# A minibinder interface on CbiX

The starting design is an 88-residue helical minibinder against the cobalamin biosynthesis protein CbiX from a Planctomycetota bacterium, possibly represented here by a single domain. All structures and binding effects below come from computation, and none is measured.

Target sequence: MLGILLVDHGSRRAEANAQLDDMAARVARLLPPGTPLATAHLDVCAPTIADGIAVLLARGCDELRVLLYFLSDGRHVREDIPGLVRAALAAHPQVRWSMGGALGPDDVLAQLMLARAGITPASSPP

Starting binder sequence: GEELREAARERARRLMELMREAKAAGDTALFRAYYRQAMAVFYRYLVAEGLEGEADELYDYFKENLDKMNNDEEERYAEELYRRYFEQ

Folding the sequences together gives this model.
């Protein structure tokens, strides 16, 4: 059964961490109903990556897909998150996992930025 | 309480064993992952015990030094925390 782990950087500030819950609800609406989804923060504050993986394993997931709420591929994306996933799955060699890329750069993200600034994109399609 | 403390102690102990194993294997990325998990165990324990000042102190030290410490320094810090909170 496929489980989804949505990861951001995280913070001690509760309102900043709550934004990931909002994003998780949005992602869940785009998935098949009942798809296991957990959130996790890279920082030490709960839920951690280990916590989120434990939730998905307890739900019977044997394949994990990590989604990154990060704008770019920094050291955390390339090194720390995969390391933490490997560590949390060390006792579960049967579980397979993969990780998506960071959000940007992407045309959809560029369009969102213009929309948020109230700027209409030029009408010059590819 | 005592059940919470014993659970945190055992998790931290196991993570520190895994840190040592990763270091012996030369796997610095895995060591750092276990180190981050150990810091989360200590942090969560301190918050749950109402030791918010100590939890904040740990968080600040961890964030300030994460990219500045080698694995030996990280191990020593984890050992200091373990002694302070679980071996009194």
């Amino acid at each position: 059964m496929l489980g989804i782990l949505l990861v951001d950087h995280g913070s001690r500030r509760a309102e900043a961490n709550a934004q990931l819950d909002d994003m998780a609800a949005r992602v869940a609406r785009l998935l098949p109903p009942g798809t296991p989804l957990a959130t996790a923060h890279l920082d030490v504050c709960a839920p951690t990556i280990a916590d989120g993986i434990a939730v998905l394993l307890a739900r019977g997931c044997d394949e994990l897909r990590v989604l990154l709420y990060f704008l770019s591929d920094g050291r955390h994306v390339r090194e720390d998150i995969p390391g933490l996933v490997r560590a949390a799955l060390a006792a579960h060699p049967q579980v397979r996992w993969s990780m998506g890329g960071a959000l940007g750069p992407d045309d959809v993200l560029a369009q969102l930025m213009l929309a948020r600034a109230g700027i209409t994109p030029a009408s010059s399609p590819p | 309480g005592e059940e919470l403390r014993e659970a945190a102690r055992e998790r931290a102990r196991r993570l520190m064993e895994l840190m040592r194993e990763a270091k012996a294997a030369g796997d610095t990325a895995l060591f750092r992952a276990y180190y981050r998990q150990a810091m989360a165990v200590f942090y969560r324990y301190l918050v749950a015990e109402g030791l918010e000042g100590e939890a904040d102190e740990l968080y600040d030290y961890f964030k300030e030094n994460l990219d500045k410490m080698n694995n030996d320094e990280e191990e020593r810090y984890a050992e200091e925390l373990y002694r302070r909170y679980f071996e009194q």

Binder helix 2 lies along target Gly83, Leu84 and Ala87 and reaches the loop spanning Leu42 to Cys45. Helix 3 meets the same loop and target Arg12. Salt bridges also link the binder to target Asp51, Arg75, Asp80 and Arg86. Each variant mutates the working design, the best binder so far, and is compared with it.

## Helix 2 and its neighbours

When R44G+Y59R is introduced, predicted binding is greatly weakened. Binder Arg44 pairs with target Asp51, while binder Tyr59 rests against target Arg12, Asp43 and Val44 and hydrogen-bonds to Asp43. The variant has no reliable bound pose, and either substitution could be responsible.

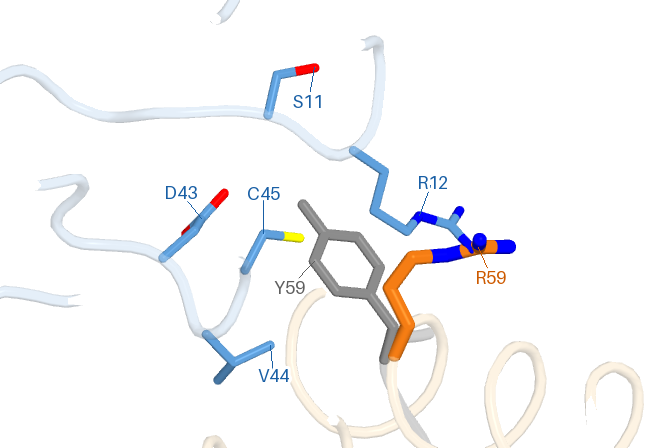
Y59R, overlaid on the earlier pose near target Arg12, Asp43 and Val44, with the old side chain gray, the new one orange and target residues blue. The close-ups each come from a single predicted structure, whose polar contacts are dashed; only those that persist from model to model count as bonds in the text.

Given V47L, the variant is expected to surpass the working design. Neither side chain at this helix 2 position consistently touches the target, so contacts do not explain the gain. Leucine's greater helix propensity may help. V47L is carried forward.

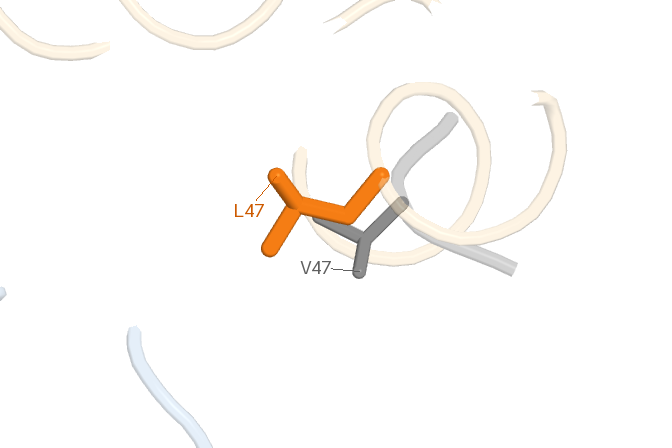
V47L, with no target residue close enough to draw.

For R36Y, the binding outlook is likely negative. Binder Arg36 lies against target Leu42, Asp80 and Leu84, forming a salt bridge with Asp80 and a hydrogen bond to the Leu42 backbone. Tyrosine hydrogen-bonds to Asp80 and still touches Leu84, but loses Leu42. A rigid ring may fit here less well than a flexible chain.

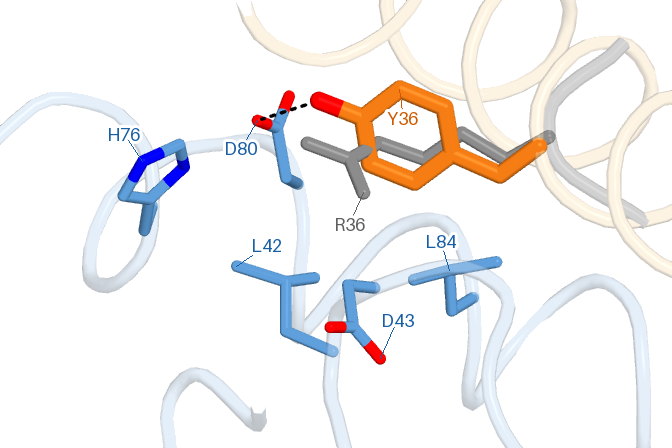
R36Y among target Leu42, Asp80 and Leu84.

With D27E+M39V, modelled binding weakens. Binder Glu27 does not maintain the salt bridge from Asp27 to target Arg86, despite having the same charge. Binder Val39 meets target Val44 more closely than methionine does, but binder Arg36 loses Leu42. The two effects cannot be separated.

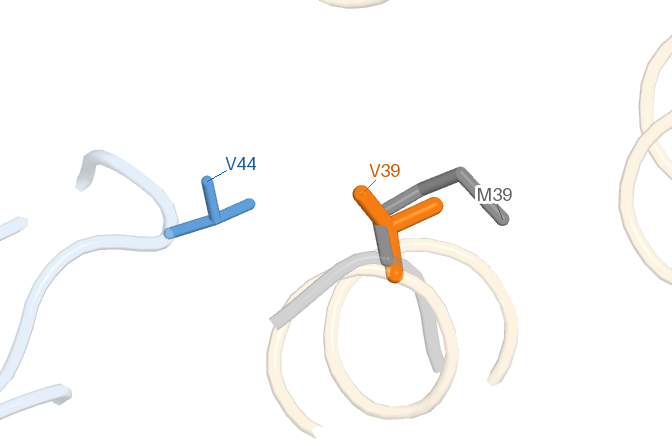
M39V beside target Val44.

Y34E+R44G is expected to fall far short of the working design. It replaces a binder ring lying on target Ala87 with a charge and removes the arginine paired with target Asp51. No dependable pose emerges. Both variants containing R44G fare badly, although neither isolates it.

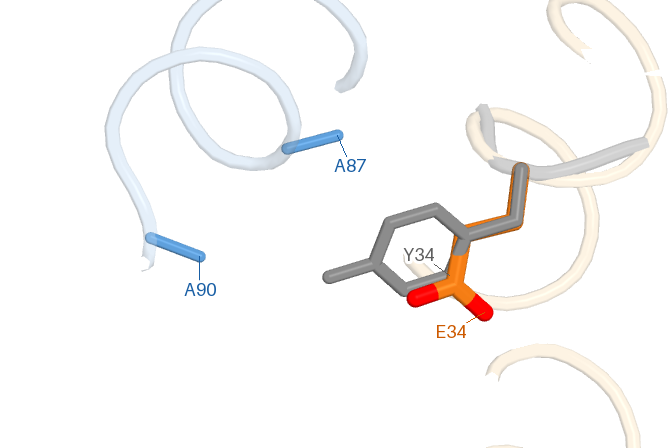
Y34E, overlaid on the earlier pose near target Ala87 and Ala90.

The outlook for E10R+R36Q is likely negative. Binder position 10, in helix 1, makes no lasting target contact either way. Binder Gln36 keeps the hydrogen bond to the target's Leu42 backbone and touches Leu84, but gives up its packing on Leu42 and all contact with Asp80. Thinner coverage of this patch may contribute.

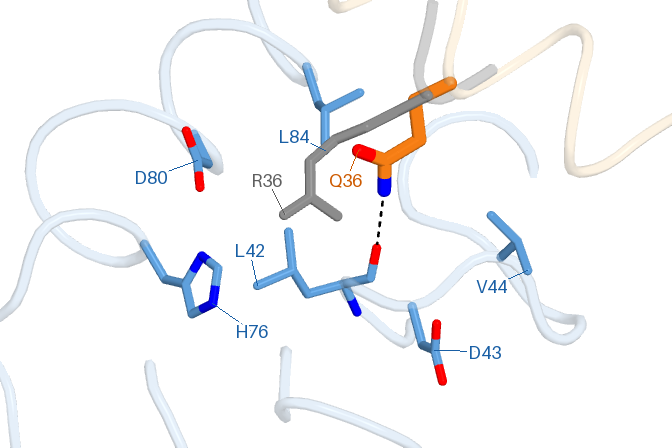
R36Q near target Leu42, Asp80 and Leu84.

## Around the Arg12 and Val44 loops

Introducing R11M+D56M sharply weakens predicted binding. Binder Arg11 only grazes target Ala50, whereas binder Asp56 forms a salt bridge with target Arg12. The variant cannot be placed with confidence. Losing that charge pair is a plausible cause, though R11M may also matter.

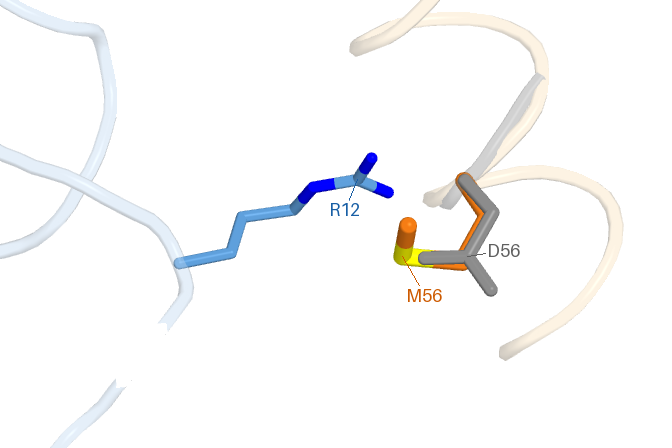
D56M, overlaid on the earlier pose beside target Arg12.

Given Y43W, the variant is expected to bind far less well. Binder Tyr43 fits against target Arg12, Val44 and Cys45, and tryptophan leaves no reliable pose. This single mutation suggests that the site cannot accommodate the larger ring system.

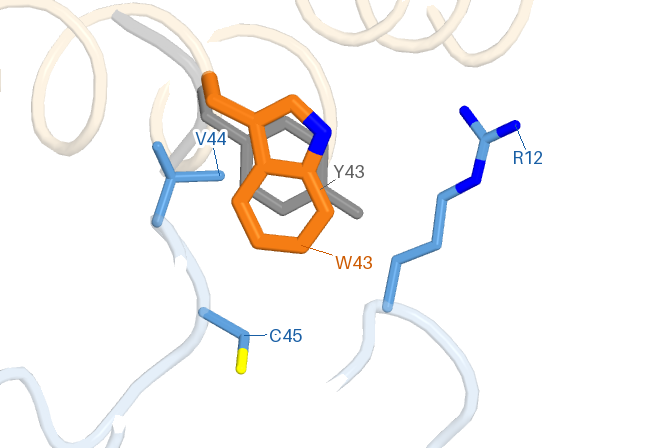
Y43W near target Arg12, Val44 and Cys45.

For F62R, the binding outlook is strongly negative. Like phenylalanine, the new helix 3 arginine touches target Val44, and it adds a salt bridge with Asp43. Binder Arg36, however, loses target Leu42. The charge pair apparently cannot replace an aromatic ring against a nonpolar side chain.

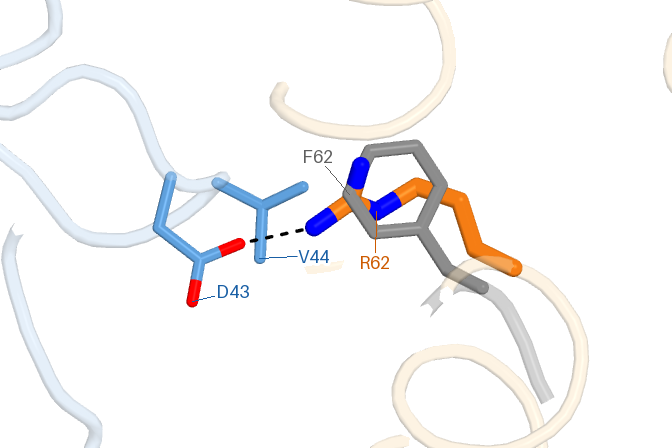
F62R beside target Asp43 and Val44.

When R36L+M39W is introduced, computed binding drops steeply. Binder Leu36 retains only packing on target Asp80, while Trp39 presses on target Val44. Binder Ala40 loses Val44, Tyr43 loses Cys45 and Arg44 loses Asp51. Despite some new contacts, this suggests that the pair shifts helix 2.

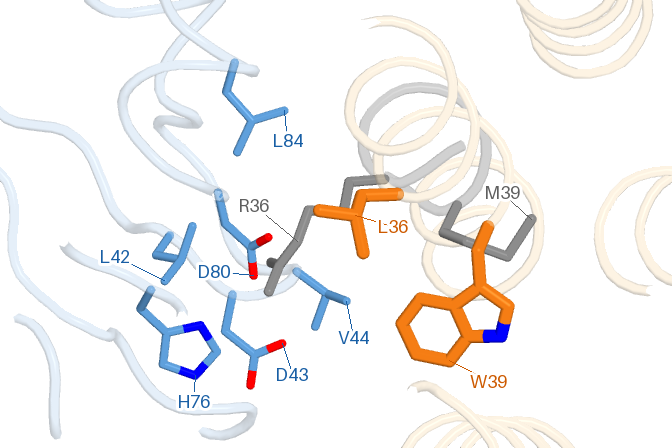
R36L+M39W near target Leu42, Val44, Asp80 and Leu84.

A40G+R44E is expected to trail the working design by a wide margin. Without its methyl group, binder position 40 hardly reaches target Val44, and glycine may also loosen the helix. Binder Glu44 cannot pair with acidic target Asp51 and merely brushes Ala46. Either change could be costly.

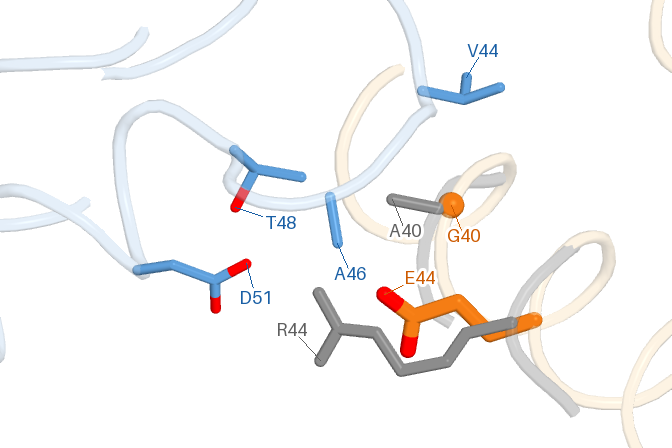
A40G+R44E near target Val44, Ala46 and Asp51.

The outlook for Y59N+K63Q is strongly negative. Asparagine removes the binder ring spanning target Arg12, Asp43 and Val44. Glutamine replaces a lysine that pairs with target Asp43 and hydrogen-bonds to His9. No trustworthy pose results, as with the earlier replacement of Tyr59, which also involves a second mutation.

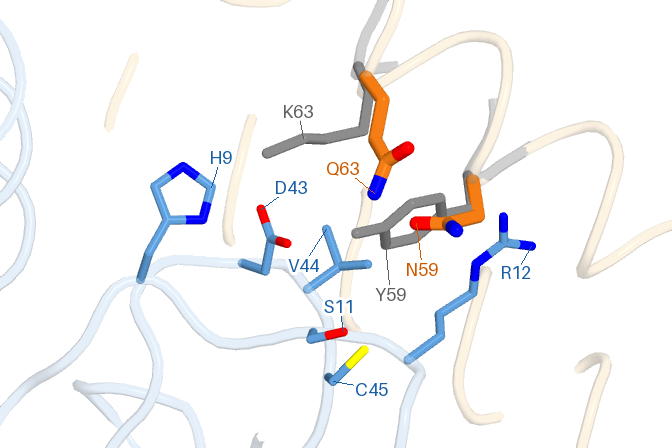
Y59N+K63Q, overlaid on the earlier pose near target His9, Arg12, Asp43 and Val44.

## The edges near Glu79 and His9

With T28R+A29I, predicted binding improves. At the start of binder helix 2, Thr28 has no stable contact and Ala29 only skims target Arg86. Arg28 now forms a salt bridge with target Glu79, and Ile29 packs against the same residue, although binder Arg32 loses its bridge to Asp80. The wider footprint probably helps, and both mutations join the working design.

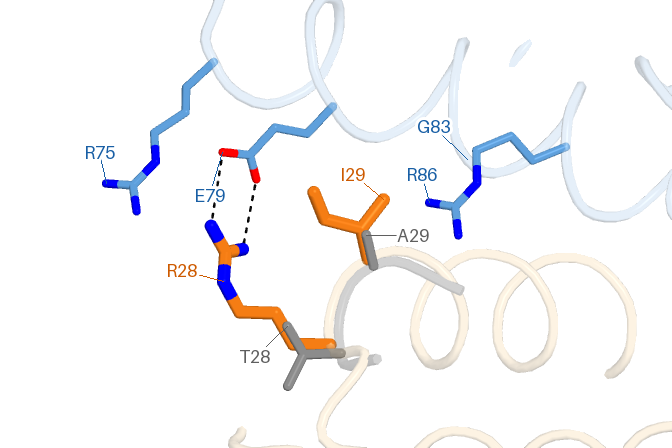
T28R+A29I near target Arg75, Glu79 and Arg86.

Given the reversions R28T+L47V, the variant is expected to fall short of the working design. The salt bridge to target Glu79 disappears, while binder position 47 remains out of contact. Because Leu47 helps on its own, the decline cannot be assigned to the bridge alone.

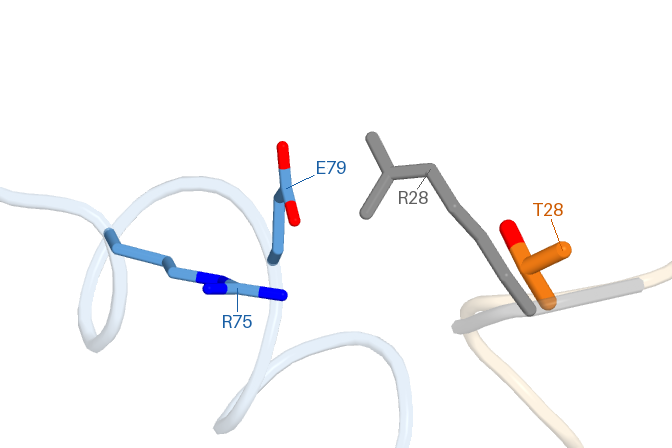
R28T near target Arg75 and Glu79.

For L30F+R32G, the binding outlook is strongly negative. Binder Phe30 extends leucine's contact with target Ala87 to Arg86, while Gly32 drops arginine's slight contact with target His76 and Asp80. Binder Asp27 loses Arg86, and both Arg28 and Ile29 lose Glu79. Added bulk or a more flexible backbone may unsettle this end of the helix.

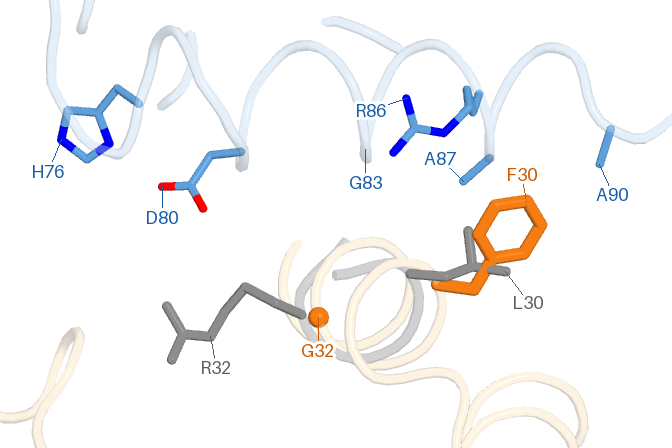
L30F+R32G near target His76, Asp80, Arg86 and Ala87.

When K63F is introduced, modelled binding is essentially unchanged. Phenylalanine preserves the packing on target Asp43 without lysine's salt bridge. Elsewhere, binder Tyr59 gains packing on Asp43 and Arg28 loses Glu79. The lysine's charge appears dispensable, but the mutation is not kept.

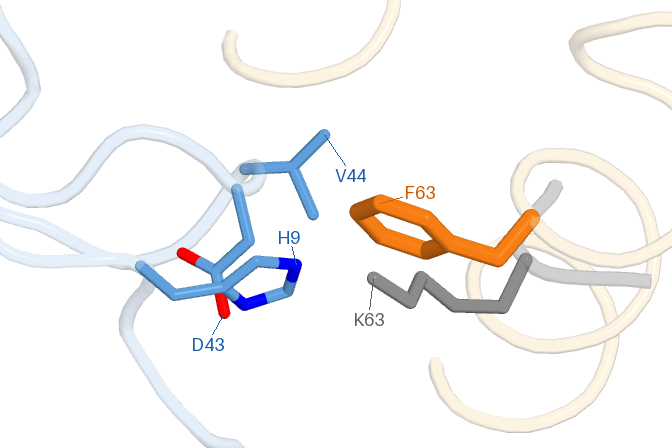
K63F near target His9, Asp43 and Val44.

## The middle of helix 2

I29A+R36Y is expected to bind far less well than the working design. Both binder contacts with target Glu79 vanish, and binder Asp67 approaches the like-charged target Asp80. Tyr36 hydrogen-bonds to Asp80 and this time covers Leu42 as well as Leu84, so reaching all three does not guarantee a favorable prediction.

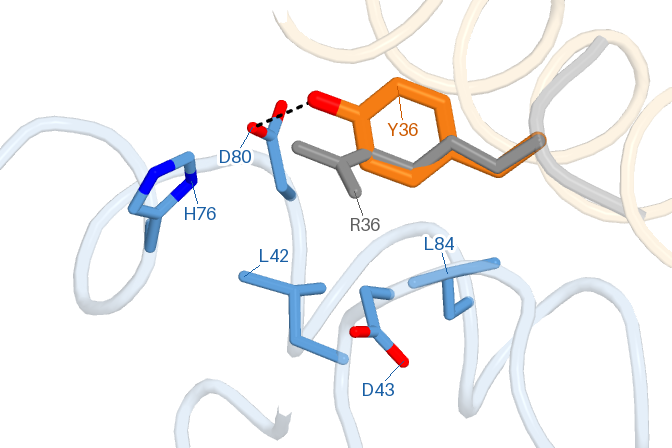
R36Y near target Leu42, Asp80 and Leu84.

The binding outlook for R36M+E49M is likely positive. Binder Met36 keeps the packing on target Leu42, Asp80 and Leu84 without arginine's polar bonds. Binder Arg32 pairs with Asp80 again, while Lys63 loses Asp43. A flexible, unbranched nonpolar chain may suit the two leucines, but Met49 could also contribute despite making no persistent contact. Both mutations are retained.

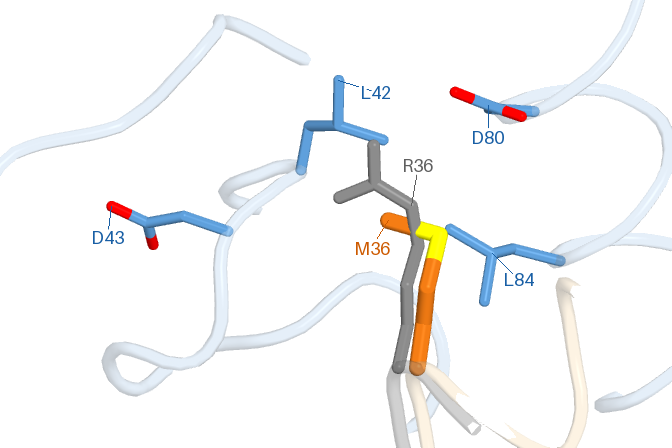
R36M among target Leu42, Asp80 and Leu84.

With Y34F+A40L, predicted binding is greatly weakened. Binder Phe34 keeps the contact with target Ala87, and Leu40 reaches Thr48 as well as Val44. However, binder Met36 loses target Leu42, Tyr43 loses Cys45 and Arg44 loses Asp51. Leucine may wedge the surfaces apart, though its effect is not isolated.

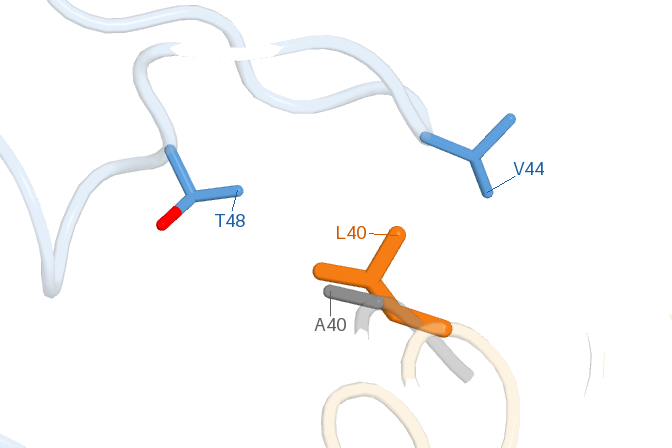
A40L beside target Val44 and Thr48.

## The resulting complex

The best design carries T28R+A29I+R36M+V47L+E49M. It is predicted to bind far better than the starting design, and its interface is modelled with confidence.

Final binder sequence: GEELREAARERARRLMELMREAKAAGDRILFRAYYMQAMAVFYRYLLAMGLEGEADELYDYFKENLDKMNNDEEERYAEELYRRYFEQ

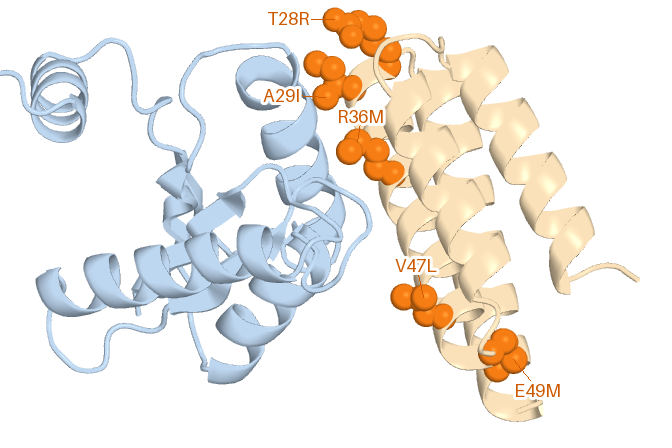
The whole final complex, with the target pale blue, the binder pale orange and side chains that differ from the start as orange spheres.

## What the target wants from a binder

The predictions favor a closely fitted nonpolar surface around target Val44, made of binder Ala40 and aromatic Tyr43, Tyr59 and Phe62. They favor a long, flexible side chain at binder position 36 across target Leu42, Asp80 and Leu84, with methionine in the best design. Binder Leu30, Ala33 and Tyr34 cover the target helix from Gly83 to Ala87, and Arg28 with Ile29 extends the interface to Glu79. Away from the contact surface, leucine is favored over valine at position 47.

The favored designs also keep complementary charges: binder Asp27 with target Arg86, Arg44 with Asp51, and Asp56 and Asp60 with Arg12. Evidence for these is weaker, since they are changed only alongside other positions or not at all.

The clearest changes to avoid are tyrosine at position 36, tryptophan at 43 and arginine at 62. Paired mutations also argue against glycine in helix 2, extra bulk at 30, 39 or 40, and loss of the ring at 59. A new contact offers little predicted benefit when it displaces neighbouring ones.